# Minibinder mutants against a cyanobacterial DUF3143 protein

The target was a DUF3143 domain-containing protein from Cyanobacterium.

Target sequence: MASLSPTSPLYSYPLPAIEDWLKSMGCQQNTQQLNCWYLSKEHWEAEITLETEDININYLQAGADGTDIKRAFRYSLSRQDIEDAIFSGP

Starting binder sequence: NNLEKEAHLSKEEIVASFKEDLKKRLDEEDKEFMKMMVKGLSDFMNMLIKSGLPEEIQLEKLKLRRNAFLLKVYKYLEEKEKKKNQ

All structures and changes in binding were predicted computationally rather than measured in the laboratory.

## 1. p.Leu71Asp

The mutation p.Leu71Asp greatly reduced predicted binding and was discarded. In the parent, Leu71 on the binder's third helix lay against target Leu15, Leu50 and Glu51, whereas the mutant could not be placed reliably. A carboxylate is probably costly to bury among leucines, and Glu51 may also have repelled it.

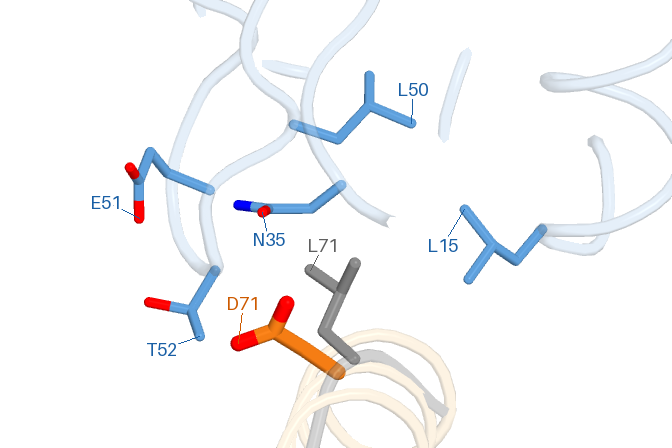
The p.Leu71Asp mutant overlaid on the parent's pose, with the old side chain gray, the new one orange and target residues, including Leu15, Leu50 and Glu51, blue. Only one of the repeated predictions is pictured each time, with dashes for its possible hydrogen bonds; the text follows the consensus of the predictions, so the two can differ.

## 2. p.Arg65Lys

Predicted binding was unchanged by p.Arg65Lys, so the parent was retained. The exchange preserved a positive charge on helix 3, and neither side chain consistently touched the target.

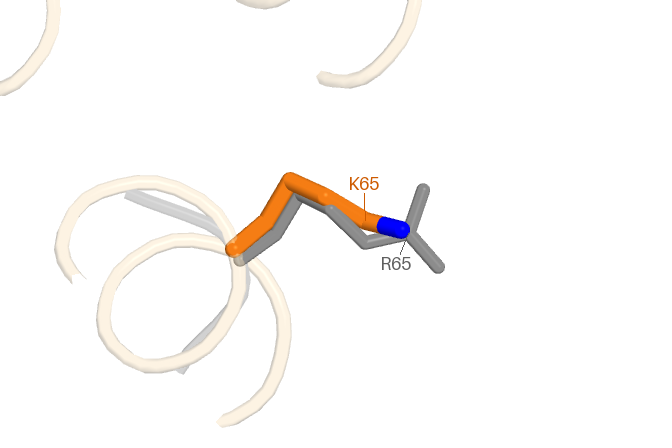
The p.Arg65Lys site, with no target residue close enough to draw.

## 3. p.Phe69Ile

With p.Phe69Ile, predicted binding improved, and this mutant became the parent. The contacts did not explain the gain, since neither residue engaged the target steadily. The smaller hydrophobic side chain may have helped helix 3 settle within the binder.

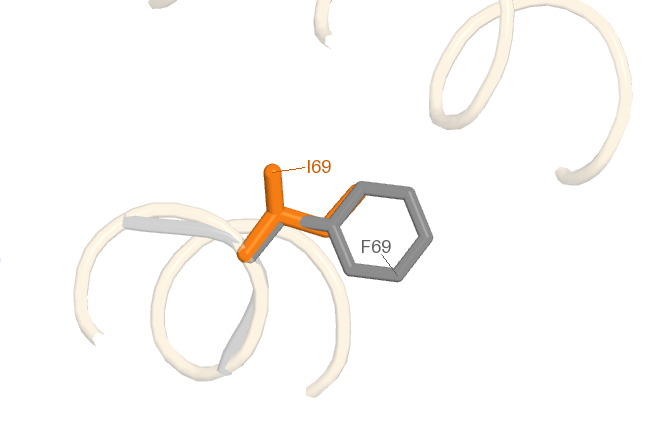
The p.Phe69Ile site, with no target residue in range.

## 4. p.Glu6Gln + p.Tyr74Gly

The mutant p.Glu6Gln + p.Tyr74Gly was far less likely to bind, by the model, and was dropped. No dependable pose emerged. In the parent, binder loop residue Glu6 touched target Pro14, while Tyr74 on helix 3 covered target Leu15, Leu34 and Asn35 and hydrogen-bonded to Glu19. Glycine removes both ring and hydroxyl and tends to destabilize helices, making it the likelier cause, although the mutations were not separated.

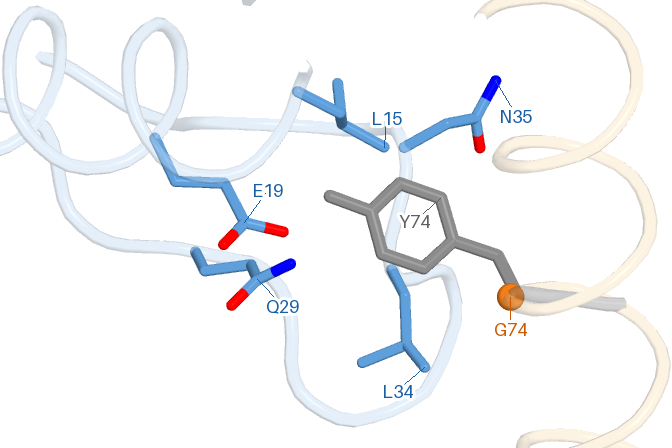
The p.Tyr74Gly mutation overlaid on the parent's pose, near target Leu15, Glu19, Leu34 and Asn35.

## 5. p.Tyr74Ala + p.Lys75Arg

The pair p.Tyr74Ala + p.Lys75Arg sharply reduced predicted binding and was not kept. Of the tyrosine's target partners, Ala74 reached only Leu34. Binder Lys75 had merely grazed target Gln33 and Asn35, and Arg75 made no lasting contact. Because alanine favors helices, the result pointed to the missing tyrosine side chain more than to backbone flexibility, though Arg75 may have contributed.

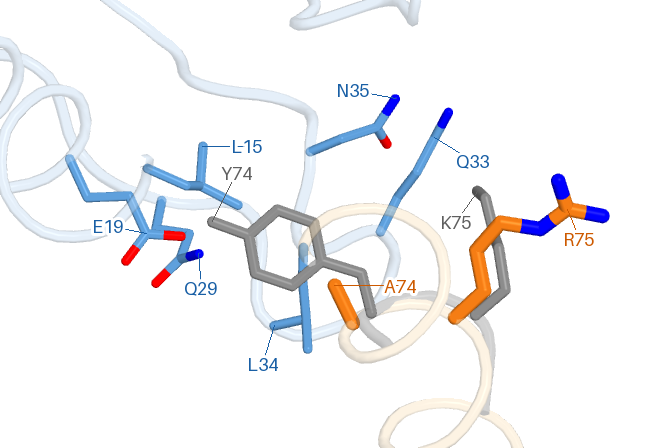
The p.Tyr74Ala + p.Lys75Arg mutations beside target Leu15, Glu19, Gln33, Leu34 and Asn35.

## 6. p.Glu6Asn + p.Glu78Leu

Combining p.Glu6Asn + p.Glu78Leu left predicted binding essentially unchanged, and the parent stood. Binder Glu78, late in helix 3, had rested on the target loop at Gln32, Gln33 and Leu34 and hydrogen-bonded to the Leu34 backbone. Leu78 kept only the Gln32 contact. Binder Asn6 lost touch with target Pro14, while binder Lys63 gained target Ser12. The hydrogen bond thus appeared dispensable in this combination.

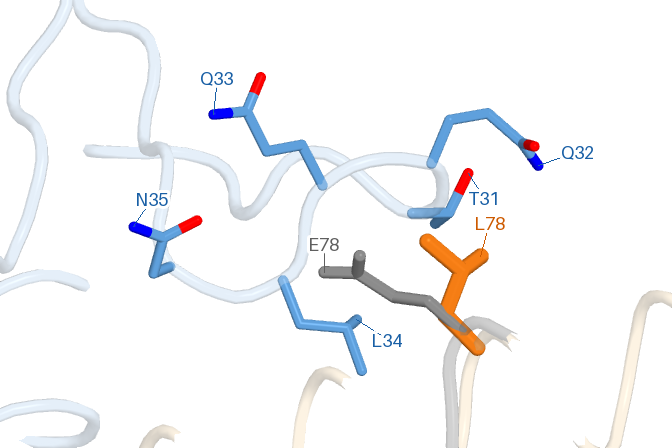
The p.Glu78Leu mutation next to target Gln32, Gln33 and Leu34.

## 7. p.Leu3Ala + p.Glu78Asp

The mutant p.Leu3Ala + p.Glu78Asp was about as likely to bind as the parent, by the model, and was not adopted. The shorter Asp78 still met target Gln33 and hydrogen-bonded to the Leu34 backbone. In the binder's N-terminal loop, residue 3 shifted from target Ala17 to Leu4. Binder Lys63, Leu70 and Leu77 picked up target Ser12, Pro16 and Leu34, respectively, possibly offsetting the lost packing.

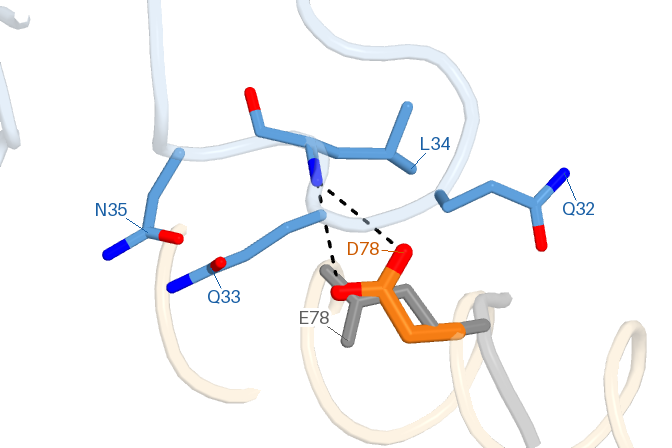
The p.Glu78Asp mutation alongside target Gln32, Gln33, Leu34 and Asn35.

## 8. p.Tyr74Lys

Predicted binding fell steeply with p.Tyr74Lys, which was discarded. The complex could no longer be modelled with confidence. Lysine could in principle pair with target Glu19, but its flexible chain probably could not replace a flat ring across Leu15 and Leu34. This mutant isolated position 74 and supported the same reading of the glycine and alanine mutants.

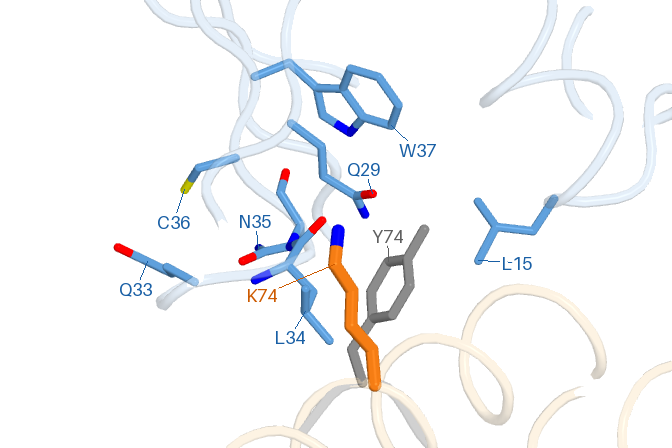
The p.Tyr74Lys mutant overlaid on the parent's pose, near target Leu15, Leu34 and Asn35.

## 9. p.Leu70Ile + p.Glu78Arg

The combination p.Leu70Ile + p.Glu78Arg reduced predicted binding, and the parent was retained. On helix 3, Ile70 contacted target Leu15 just as leucine had. Arg78 only brushed target Gln32, losing the other loop contacts and the backbone hydrogen bond. Poorer packing at position 78 was a plausible cause, but an effect of the β-branched isoleucine could not be excluded.

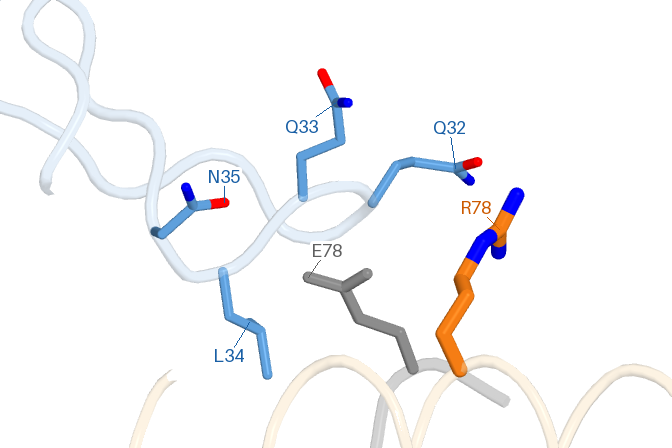
The p.Glu78Arg mutation near target Gln32, Gln33 and Leu34.

## 10. p.Glu60His + p.Lys63Gln

For p.Glu60His + p.Lys63Gln, predicted binding was level with the parent, and neither mutation was carried forward. Both helix 3 positions still leaned on target Tyr11, and Gln63 also reached Ser12. Elsewhere, binder Arg66 gained a hydrogen bond to the target Tyr13 backbone and binder Leu70 met target Pro16, while binder Tyr74 lost target Asn35. Packing on Tyr11 apparently did not require the original pair of charges.

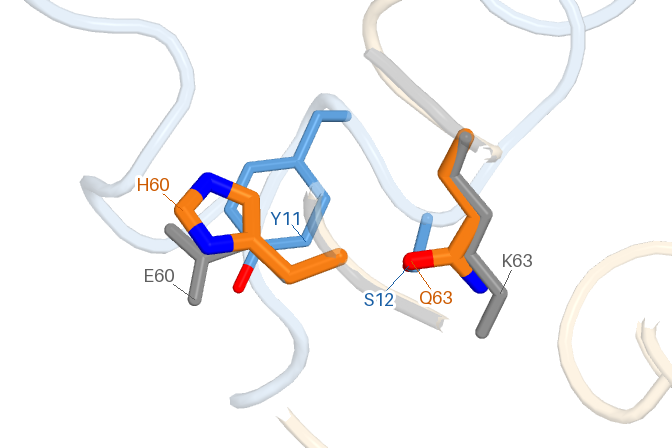
The p.Glu60His + p.Lys63Gln mutations beside target Tyr11 and Ser12.

## 11. p.Glu78Ser

A large reduction in predicted binding followed p.Glu78Ser, and it was dropped. Ser78 kept the hydrogen bond to the target Leu34 backbone but no longer packed against the loop. Binder Lys63 also lost target Tyr11, although binder Leu3, Glu6 and Asn67 made new contacts near the target's N-terminus. Together with the leucine, aspartate and arginine mutants, this suggested that firm packing on Gln32 or Gln33 mattered more than the hydrogen bond.

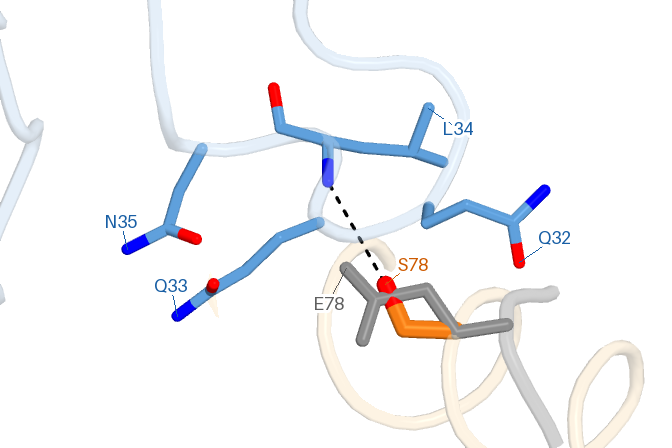
The p.Glu78Ser mutation with target Gln32, Gln33, Leu34 and Asn35.

## 12. p.Leu64Phe

By the model, p.Leu64Phe made the binder less likely to bind, so leucine was kept. Phe64 on helix 3 preserved the contacts with target Tyr11 and Tyr75 and added Glu53. Binder Glu60 and Asn67 gained hydrogen bonds to the same target Tyr11, and binder Lys63 reached target Ser12. These additions did not account for the decline; the larger ring may have fitted less well beside the tyrosines.

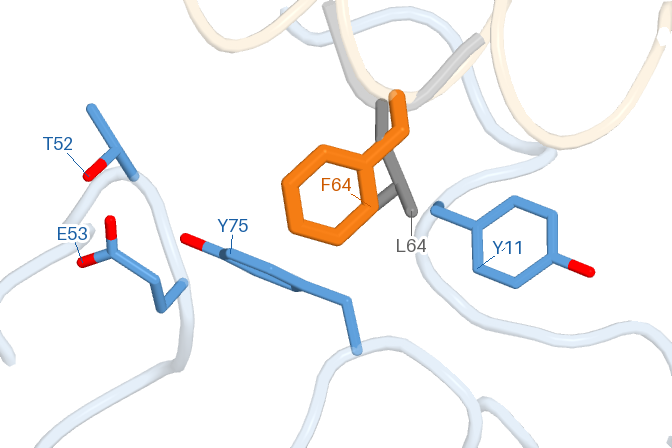
The p.Leu64Phe mutation among target Tyr11, Thr52, Glu53 and Tyr75.

## 13. p.Leu3Asn + p.Ala7Pro

Introducing p.Leu3Asn + p.Ala7Pro improved predicted binding, and both mutations entered the parent. In the binder's N-terminal loop, Leu3 had touched target Ala17 and Ala7 had touched target Leu4, but neither replacement held a steady contact. The contacts therefore offered no explanation. Proline may have stiffened the loop, or asparagine may have suited an exposed position, and neither could be credited alone.

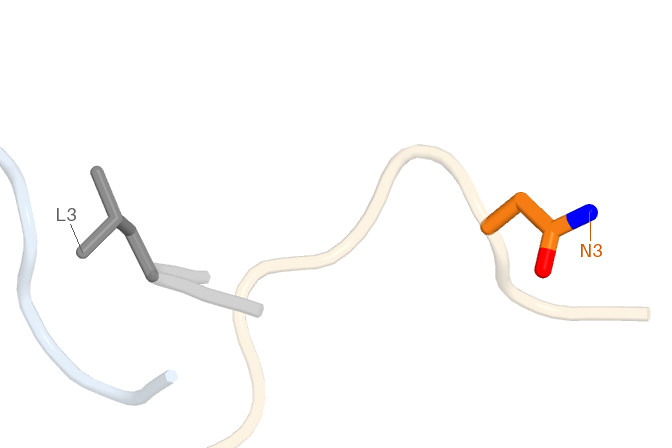
The p.Leu3Asn site, with the old binder overlaid on the new pose and no target residue close enough to draw.

## 14. p.Glu81Ala

The mutation p.Glu81Ala made no appreciable difference to predicted binding and was not retained. Neither residue, near the end of helix 3, had a regular partner on the target, which probably made the charge expendable.

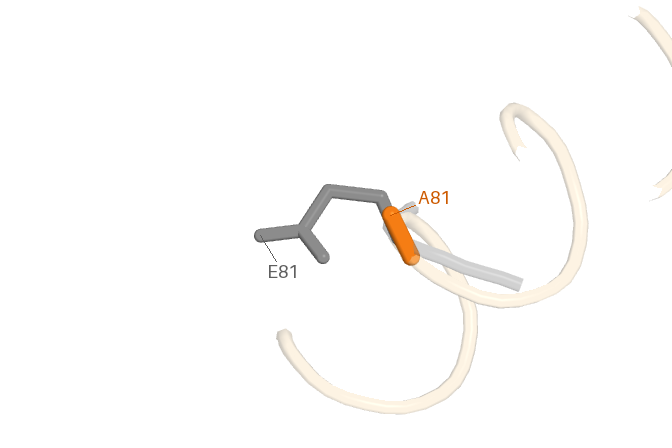
The p.Glu81Ala site, with no target residue in range.

## 15. p.Leu70Met

Predicted binding was improved by p.Leu70Met, which joined the parent. Met70 lay on target Leu15 as leucine had, and binder Asn67 and Leu71 regained packing on that residue. The unbranched, flexible methionine may have let helix 3 sit more closely around Leu15.

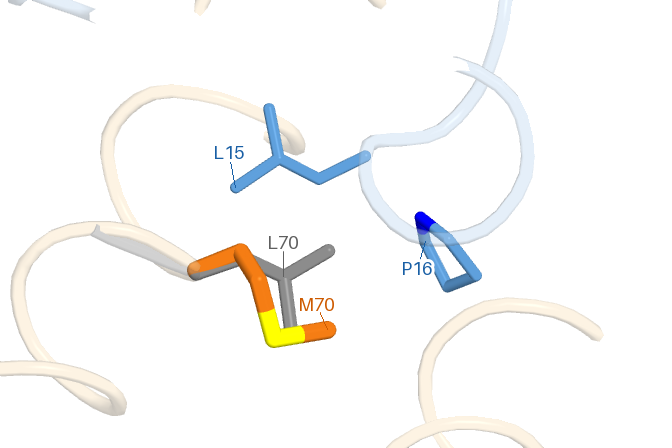
The p.Leu70Met mutation beside target Leu15 and Pro16.

## 16. p.Glu6Ser

With p.Glu6Ser, predicted binding stayed much the same, and the parent was kept. In this parent, binder Glu6 touched target Leu4 and hydrogen-bonded to Ser8, whereas Ser6 did neither. As in the asparagine mutant, the contacts of this loop position seemed to contribute little.

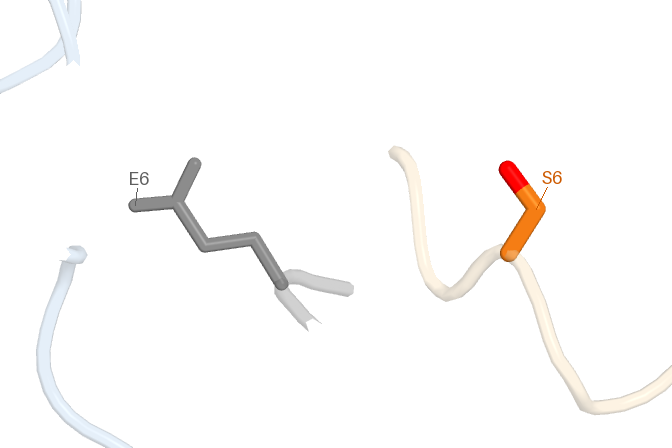
The p.Glu6Ser site, with the old binder overlaid on the new pose and no target residue nearby.

## Resulting design and target preferences

The best design carried p.Leu3Asn + p.Ala7Pro + p.Phe69Ile + p.Leu70Met. Its predicted binding was greatly improved over the starting binder, and its interface was modelled with confidence.

Final binder sequence: NNNEKEPHLSKEEIVASFKEDLKKRLDEEDKEFMKMMVKGLSDFMNMLIKSGLPEEIQLEKLKLRRNAIMLKVYKYLEEKEKKKNQ

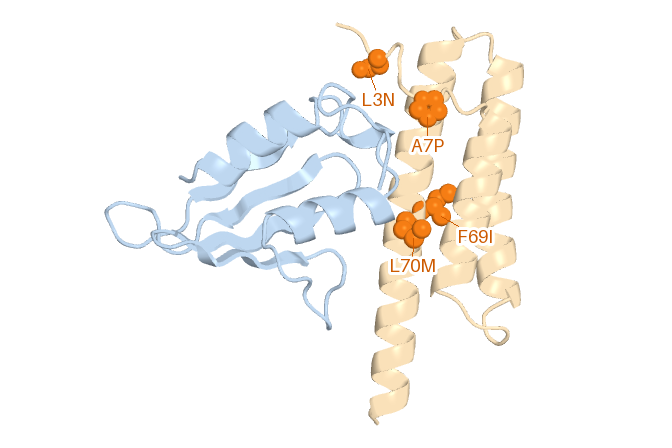
The final complex, with the target pale blue, the binder pale orange and side chains that differ from the start as orange spheres.

The predictions favored a binder whose third helix covered target Leu15 and the neighboring loops. At the center, they favored hydrophobic Leu71 against target Leu15 and Leu50, flexible Met70 on Leu15, and aromatic Tyr74 spanning Leu15 and Leu34 with a hydrogen bond to Glu19. On the flanks, they favored leucine over phenylalanine at binder position 64, and a side chain at 78 able to pack on target Gln32 or Gln33, as glutamate, aspartate and leucine did.

Binder Arg66 and Asn67 hydrogen-bonded to the target backbone within Tyr11–Leu15, and on helix 1, Asp21 touched target Pro16 and Arg25 formed a salt bridge with Glu19. None of these binder residues was mutated, so their importance remained untested. Binder positions 6, 60, 63, 65 and 81 tolerated some change, while Ile69 and the Asn3/Pro7 pair were favored without steady target contact.

The changes to avoid, by the predictions, were aspartate at binder position 71, small residues or lysine at 74, added aromatic bulk at 64, and serine or possibly arginine at 78.